# Variants of an antibody Fv against a bacterial DUF2283 domain-containing protein

Target, a DUF2283 domain-containing protein: MKIEYDKEADALYIQLREAYVSDNIDIEEGITVDLDEKRHIVGIEVLDASKKLSLKDLVNITIENLPIEKVETSTV

Starting Fv: VH: QVQLQESGAGLVKPSETLSLTCGVAGGSISGKYWSWIRQPPGKGLEWIGEILHTGSTNYNPSLKSRVTISVDTSKSQFSLKLSSVTAADTAVYYCARNKGTVFRESYFDYWGQGTLVTVSS VL: DIQMTQSPSILSASVGDRVTITCRASQSISRDLAWYQQKPGKAPTLVIYDASKLQSGVPSRFSGTESGTEFTLTISSLQPDDFATYYCQQYHDLPLTFGQGTKLEIK

Modelled complex:
């Protein structure tokens, strides 16, 4: 999972999977979902990201109740 | 849904500045790139440039020295200025929305009807 | 700049014909290619995106394919409404560029 922030546009991108983006949909103002050719979600764009969440929280990601033996976490 | 409408003077004198405005209705101007595209009579399409709601622009290098695109988000409008025009700048001018995101270019999903601008003395 | 070269420039055909129009990119553009139809006095309208995906409302007789840097628009059985000019457009890299167009006219 890769998280990208564009400070000029105040836009956040959350890439859930590595896949080719075929199309997108706007599910509400400032939220766009990228889709692959089978219309499965690839990623999410969030506009006005600094108003919707604390950018400091992106430094620390906690995954709770993950059902695997050991989790290798990556920070951005 | 999203509707785009070009407006501006249809006749411009050589060496003057061509000025057009595109009004956007039925959707937010934020988060999309908005383009100007032109078509000389009987010829193909040429991308002029694009603008994001922040005012960030990308221009076709072939026109960059003469082009200014601006945005007014409070009026849901973006505009084109093309300076030092010649007869070669006579074309139908379209505004269009790029369906991509801040992070990715895409195709144009909405087009204005186009407006002819003639450069003549 | 990525150049898009269309062929043929003019294509004469009859109703019911299978026609193909090709567009070649000067470098790899992945599937970042769209096809537009334009009728006289009108703005272009999207036919194909992602090289091969049919836009909503476009008849299924239209299809797009790719092989390397060569892209093809096919109309399997030409209808009267299909006589128009067709443009390809790459959206892989800036500047955004179009092919020079293919005029499809009645034979």
């Amino acid at each position: 999972m890769k998280i990208e922030y564009d400070k000029e546009a105040d836009a956040l991108y959350i890439q859930l999977r590595e896949a080719y983006v075929s199309d997108n949909i706007d599910i509400e103002e400032g939220i766009t979902v990228d889709l692959d050719e089978k219309r499965h979600i690839v990623g999410i764009e969030v506009l006005d990201a600094s108003k919707k969440l604390s950018l400091k929280d992106l430094v620390n990601i906690t995954i709770e109740n993950l059902p695997i033996e050991k989790v290798e976490t990556s920070t951005v | 849904q999203v509707q785009l409408q070009e407006s501006g003077a249809g006749l411009v004198k050589p060496s003057e500045t061509l000025s057009l405005t595109c009004g956007v209705a039925g959707g937010s101007i934020s988060g999309k790139y908005w383009s100007w595209i032109r078509q000389p009579p009987g010829k193909g399409l040429e991308w002029i440039g694009e603008i994001l709601h922040t005012g960030s622009t990308n221009y076709n290098p072939s026109l960059k020295s003469r082009v200014t695109i601006s945005v007014d988000t409070s009026k849901s409008q973006f505009s084109l200025k093309l300076s030092s025009v010649t007869a070669a700048d006579t074309a139908v001018y379209y505004c269009a929305r790029n369906k991509g995101t801040v992070f990715r270019e895409s195709y144009f999903d909405y087009w204005g009807q186009g407006t002819l601008v003639t450069v003549s003395s | 700049d990525i150049q898009m070269t269309q062929s043929p420039s003019i294509l004469s055909a009859s109703v019911g014909d299978r026609v193909t129009i090709t567009c070649r990119a000067s470098q790899s553009i992945s599937r970042d290619l769209a096809w537009y139809q334009q009728k006289p006095g009108k703005a272009p309208t999207l036919v194909i995106y992602d090289a091969s995906k049919l836009q909503s409302g476009v008849p299924s007789r239209f299809s797009g394919t790719e092989s390397g840097t060569e892209f093809t628009l096919t109309i399997s059985s030409l209808q009267p409404d299909d006589f128009a000019t067709y443009y390809c457009q790459q959206y892989h890299d800036l500047p955004l560029t179009f092919g020079q167009g293919t005029k499809l006219e009645i034979k």

Numbering is sequential along each chain. Antibody residues are marked VH or VL, and unmarked residues belong to the target. Every structure and binding outcome here comes from computation rather than experiment.

The site is acidic and built largely from strands. In CDR-H3, VH Val102 and Phe103 lie against a patch that includes Asp6, Ala11 and Glu45, while VH Arg104 pairs with Asp34. VH Lys32 forms a salt bridge to Asp26, CDR-H2 sits beside Ala9, and VL meets Tyr20, Ser22 and Glu37. Each mutant is built on the best design so far, called the parent.

Mutant 1. Here VH threonine 101 to valine and VH arginine 104 to leucine are examined. Predicted binding is greatly diminished. In the parent, the threonine rests against Thr32 and Glu45, and the arginine touches Val21 while pairing with Asp34. The mutant cannot be placed reliably on the target. Removing polar groups beside acids is a plausible cause, though neither change is tested alone.

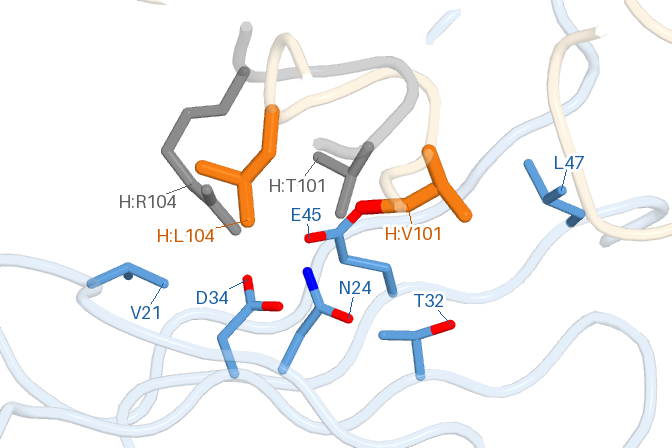
VH threonine 101 to valine and arginine 104 to leucine near Thr32, Asp34 and Glu45, with old side chains gray, new ones orange and target residues blue. Dashes in these pictures mark polar contacts in a single prediction; the text follows the consensus of the predictions, so the two can differ.

Mutant 2. In the computational screen, VH lysine 32 to proline is predicted to weaken binding. No dependable bound structure emerges. Proline cannot replace the salt bridge to Asp26, and its ring may also distort CDR-H1.

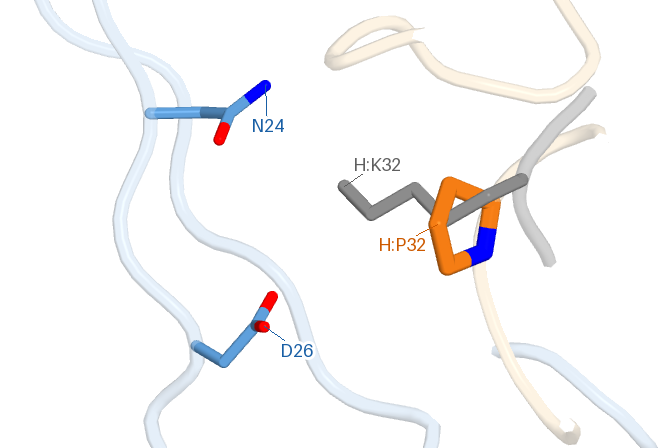
VH lysine 32 to proline, with Asn24 and Asp26.

Mutant 3. VH phenylalanine 103 to tryptophan with VH arginine 104 to tyrosine is strongly unfavorable for modelled binding. The parent's phenyl ring nestles among Glu4, Asp6, Ala11, Leu12, Tyr13 and Glu45. Tryptophan may be too large there, and tyrosine offers Asp34 no positive charge, but the mutant's placement is too uncertain to confirm either explanation.

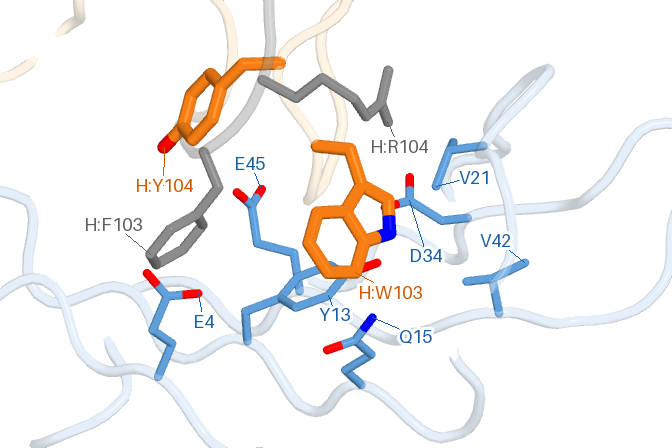
VH phenylalanine 103 to tryptophan and arginine 104 to tyrosine, overlaid on the parent's pose near Glu4, Tyr13, Asp34 and Glu45.

Mutant 4. After VH serine 56 to lysine and VH glutamate 105 to proline, predicted affinity is improved. In CDR-H2, the serine only grazes Glu8, whereas lysine lies along the helical Glu8 and Ala9 and pairs with Asp6. VH position 105 makes no lasting contact in either form, but proline removes a negative charge and may stiffen CDR-H3. Elsewhere, VH Phe103 gains a backbone hydrogen bond to Glu45, and VL Tyr49 loses its packing against Asp23. Either change could be responsible, and both enter the new parent.

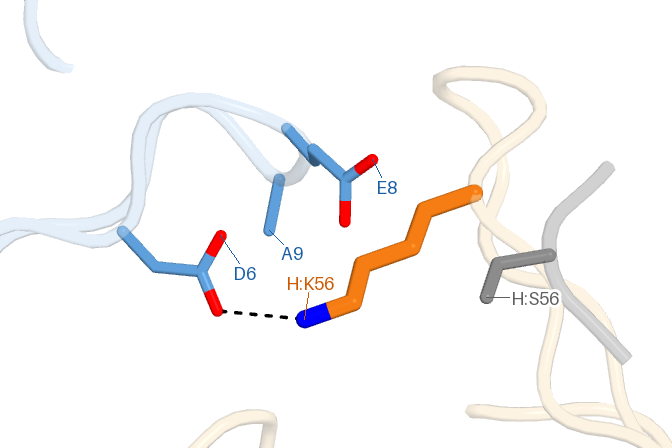
VH serine 56 to lysine, with Asp6, Glu8 and Ala9.

Mutant 5. The binder with VH threonine 54 to serine is expected to bind about as tightly as the parent. Both residues hydrogen bond to the Glu8 backbone and touch Ala9, so the methyl group seems dispensable. The parent is kept.

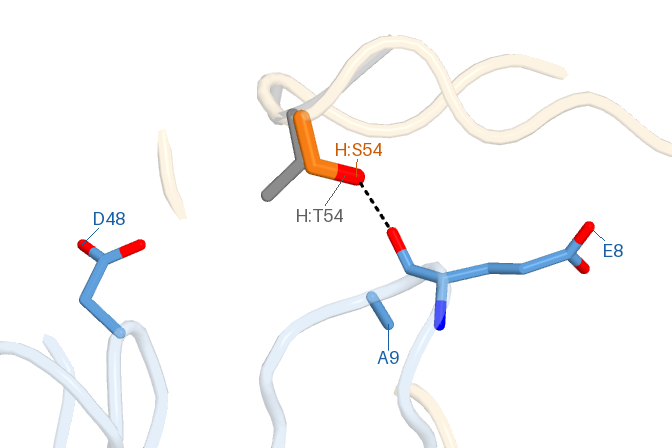
VH threonine 54 to serine, with Glu8, Ala9 and Asp48.

Mutant 6. VH valine 102 to methionine is evaluated, and the computed call is unfavorable. Methionine keeps valine's contacts with Asp6, Ala9 and Ala11 and its backbone hydrogen bond to Glu45. However, it stops packing against Glu45, and VH Phe103 loses its own backbone bond to that residue. The longer side chain may shift the loop.

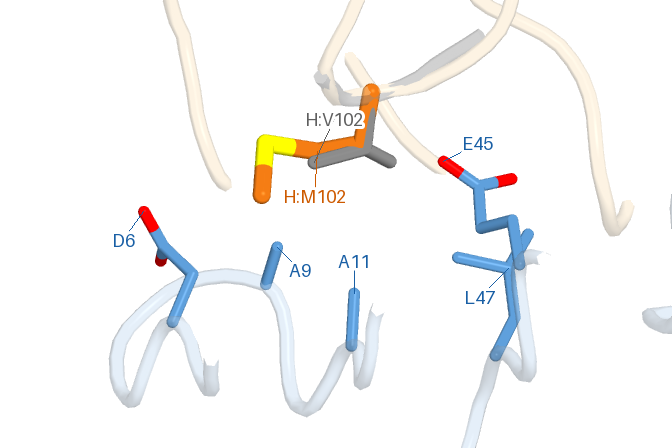
VH valine 102 to methionine, with Asp6, Ala9, Ala11 and Glu45.

Mutant 7. Here VH valine 102 to isoleucine is examined. Predicted binding is diminished. Isoleucine reaches Leu47 but gives up Asp6. Farther away, VH Lys32 trades its Asp26 salt bridge for a hydrogen bond to Asn24, and VH His53 loses its bond to Asp48. Together with methionine, this suggests a space sized for valine, which stays.

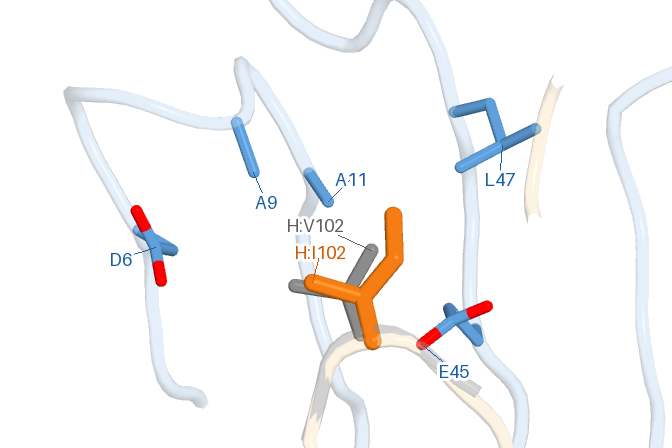
VH valine 102 to isoleucine, with Asp6, Ala11, Glu45 and Leu47.

Mutant 8. In the screen, VH serine 106 to glycine is predicted to strengthen binding. Neither residue holds a contact with the target, so the effect appears indirect. VL Ser30 and the backbone of VL Asp32 gain contacts with Tyr20, while VL Asp50 stops packing against it and VH Phe103 leaves Leu12. Glycine may let CDR-H3 settle differently, although the contacts offer no clear explanation. This mutant becomes the parent.

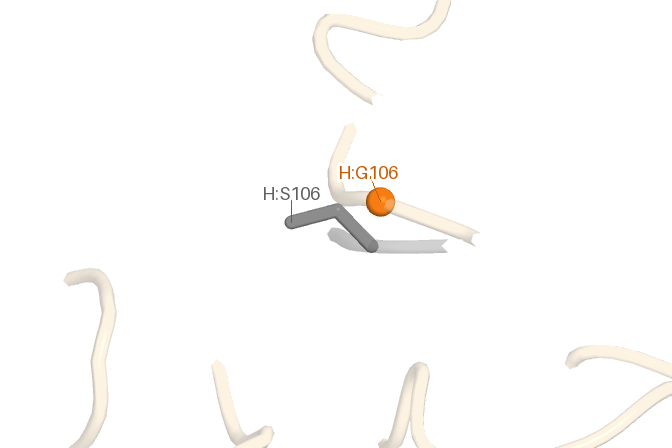
VH serine 106 to glycine, with no target residue near enough to draw.

Mutant 9. VH serine 30 to asparagine is roughly neutral for predicted binding. Serine just brushes Glu29, while asparagine packs against it and adds a hydrogen bond. A bond to this target loop may do little more than replace one to water. The change is not kept.

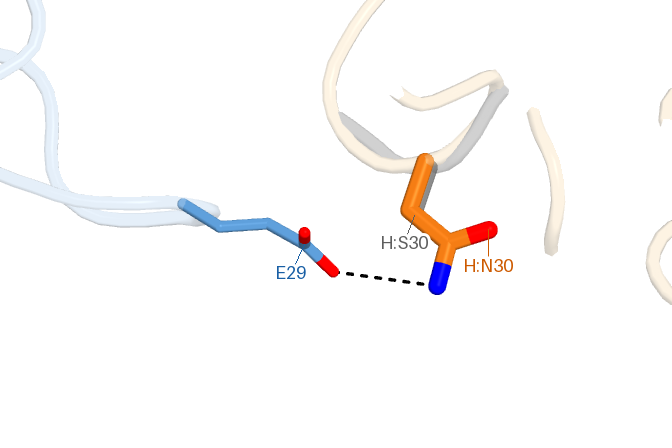
VH serine 30 to asparagine, with Glu29.

Mutant 10. After VH threonine 54 to serine, now in the current parent, computed affinity is essentially unchanged. The Glu8 and Ala9 contacts persist. New contacts from VH Ser30 to Glu29 and VH His53 to Leu47 bring no net benefit, and threonine stays.

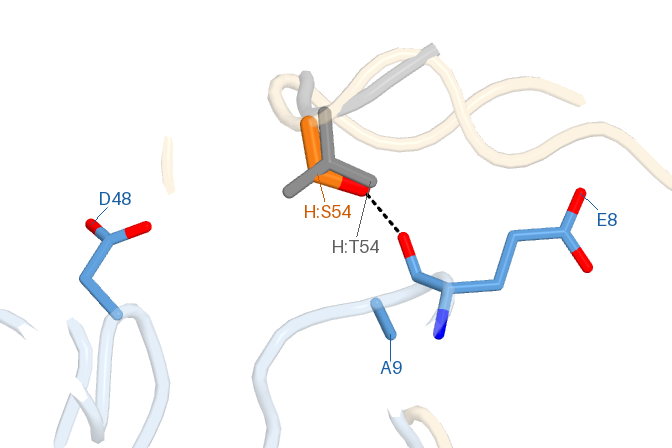
VH threonine 54 to serine, shown beside Glu8, Ala9 and Asp48.

Mutant 11. The binder with VH threonine 54 to lysine and VH glycine 100 to leucine is expected to bind far less tightly than the parent. It yields no trustworthy complex. Lysine removes the hydroxyl beside the Glu8 backbone, and leucine adds bulk where glycine skims Asn24. Either could disturb the fit.

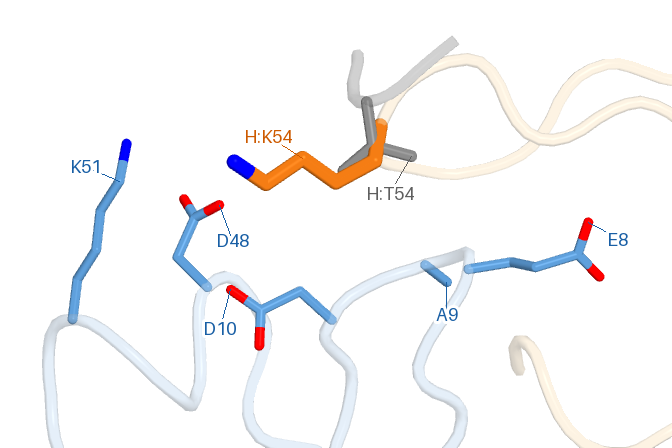
VH threonine 54 to lysine, with Glu8, Ala9, Asp10 and Asp48.

Mutant 12. VH phenylalanine 103 to isoleucine and VL tyrosine 49 to phenylalanine are evaluated together, and the computed call is unfavorable. Isoleucine retains only Tyr13 among the ring's partners, and the backbone bond to Glu45 disappears. In the VL framework, phenylalanine rests against Asp23, which tyrosine only grazed. The lost CDR-H3 packing is the likelier cause, though it is not isolated.

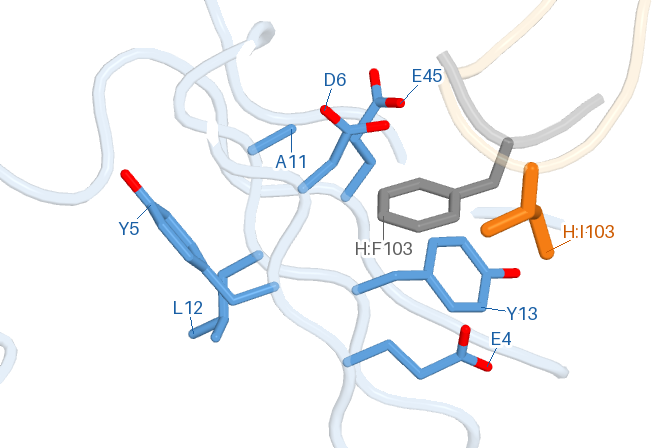
VH phenylalanine 103 to isoleucine, with Glu4, Asp6, Ala11, Tyr13 and Glu45.

Mutant 13. Here VH glycine 31 to serine and VL serine 30 to isoleucine are examined. Predicted binding is enhanced. VH Ser31 lightly touches Glu29 and Gly30 as well as Leu47, which glycine already brushed. VL Ile30 keeps the Tyr20 contact and may offer that ring more nonpolar surface. VH Ser28 gains packing against Glu29, and VL Arg31 gains it against Glu37 while losing a backbone bond to Tyr20. The credit cannot be divided, and both changes pass into the parent.

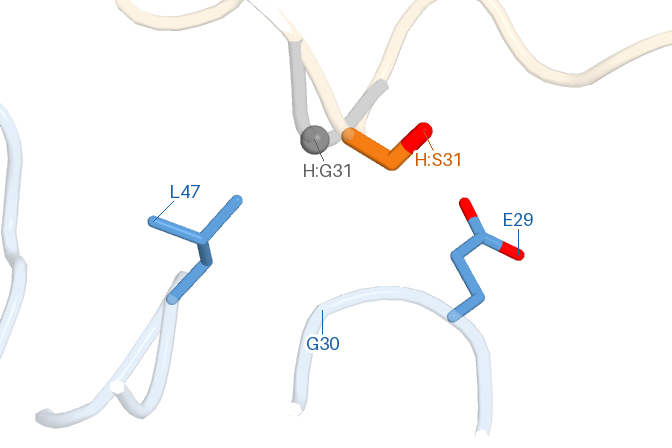
VH glycine 31 to serine, with Glu29, Gly30 and Leu47.

Mutant 14. In the screen, VH histidine 53 to asparagine with VH phenylalanine 103 to tyrosine is predicted to weaken binding. Asparagine preserves the hydrogen bond to Asp48 but not the packing. Tyrosine bonds to the backbones of Asp6 and Ala11, yet packs only against Glu4 and Tyr13 and loses the backbone bond to Glu45. Accommodating its hydroxyl may displace the ring, although either change could contribute.

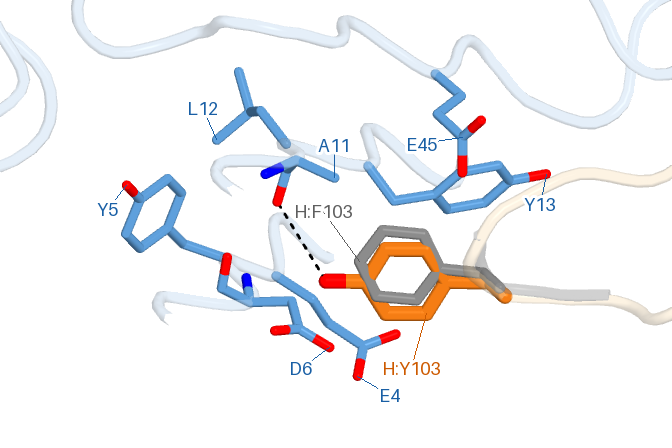
VH phenylalanine 103 to tyrosine, with Glu4, Asp6, Ala11, Tyr13 and Glu45.

Mutant 15. VH serine 31 to glycine with VH phenylalanine 103 to aspartate is strongly unfavorable for predicted binding. Aspartate forfeits the ring's contacts and puts a negative charge near Glu4 and Asp6. Glycine gives up only glancing contacts and was present in earlier parents, so lost packing and repulsion at VH position 103 probably dominate.

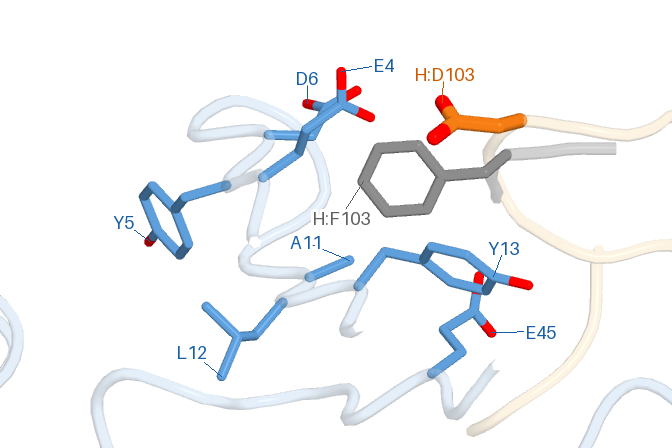
VH phenylalanine 103 to aspartate, with Glu4, Asp6, Tyr13 and Glu45.

Mutant 16. After VH serine 28 to threonine and VH lysine 56 to leucine, modelled affinity is about the same. Threonine loses serine's hydrogen bond to Glu29, but VH Ser30 and Ser31 form their own. Leucine still covers Glu8 and Ala9 without the Asp6 salt bridge, while VH Thr54 loses its hold on those two helical residues. The bridge thus seems dispensable here, perhaps because other contacts compensate. The parent stands.

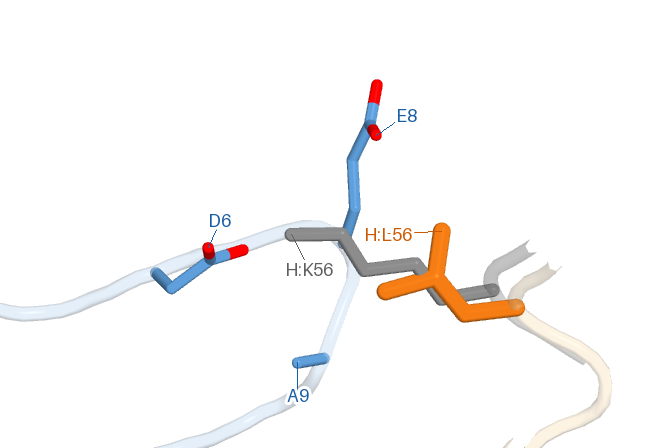
VH lysine 56 to leucine, with Asp6, Glu8 and Ala9.

The best design is mutant 13, predicted to bind far better than the start, with a confidently modelled interface. It carries VH Ser31, Lys56, Pro105 and Gly106, plus VL Ile30.

Final Fv: VH: QVQLQESGAGLVKPSETLSLTCGVAGGSISSKYWSWIRQPPGKGLEWIGEILHTGKTNYNPSLKSRVTISVDTSKSQFSLKLSSVTAADTAVYYCARNKGTVFRPGYFDYWGQGTLVTVSS VL: DIQMTQSPSILSASVGDRVTITCRASQSIIRDLAWYQQKPGKAPTLVIYDASKLQSGVPSRFSGTESGTEFTLTISSLQPDDFATYYCQQYHDLPLTFGQGTKLEIK

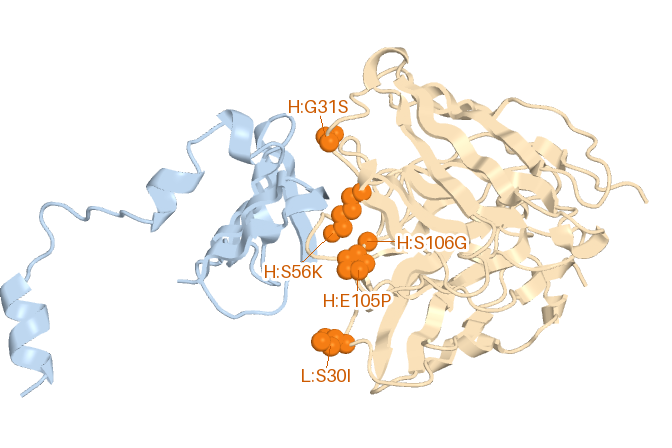
The final complex, with the target pale blue, the binder pale orange and side chains that differ from the start as orange spheres.

Against this target, the predictions favor a closely fitted nonpolar center in CDR-H3: compact valine at VH 102 and a plain phenyl ring at VH 103. Around it, they favor keeping the positive charges of VH Arg104, VH Lys32 and VL Arg31 opposite Asp34, Asp26 and Glu37. Beside Glu8 and Ala9, a small hydroxyl side chain suits VH 54, and lysine or leucine fits at VH 56. Glycine is preferred to serine at VH 106, while VH Ser31, Lys56 and Pro105, and VL Ile30 against Tyr20, have support only from paired changes.

The predictions disfavor extra bulk at VH 102 and proline at VH 32. Paired changes also caution against replacing VH Gly100, Thr101, Phe103 or Arg104, and especially against placing an acid near Glu4 and Asp6. An extra hydrogen bond to Glu29 is not, by itself, expected to strengthen binding.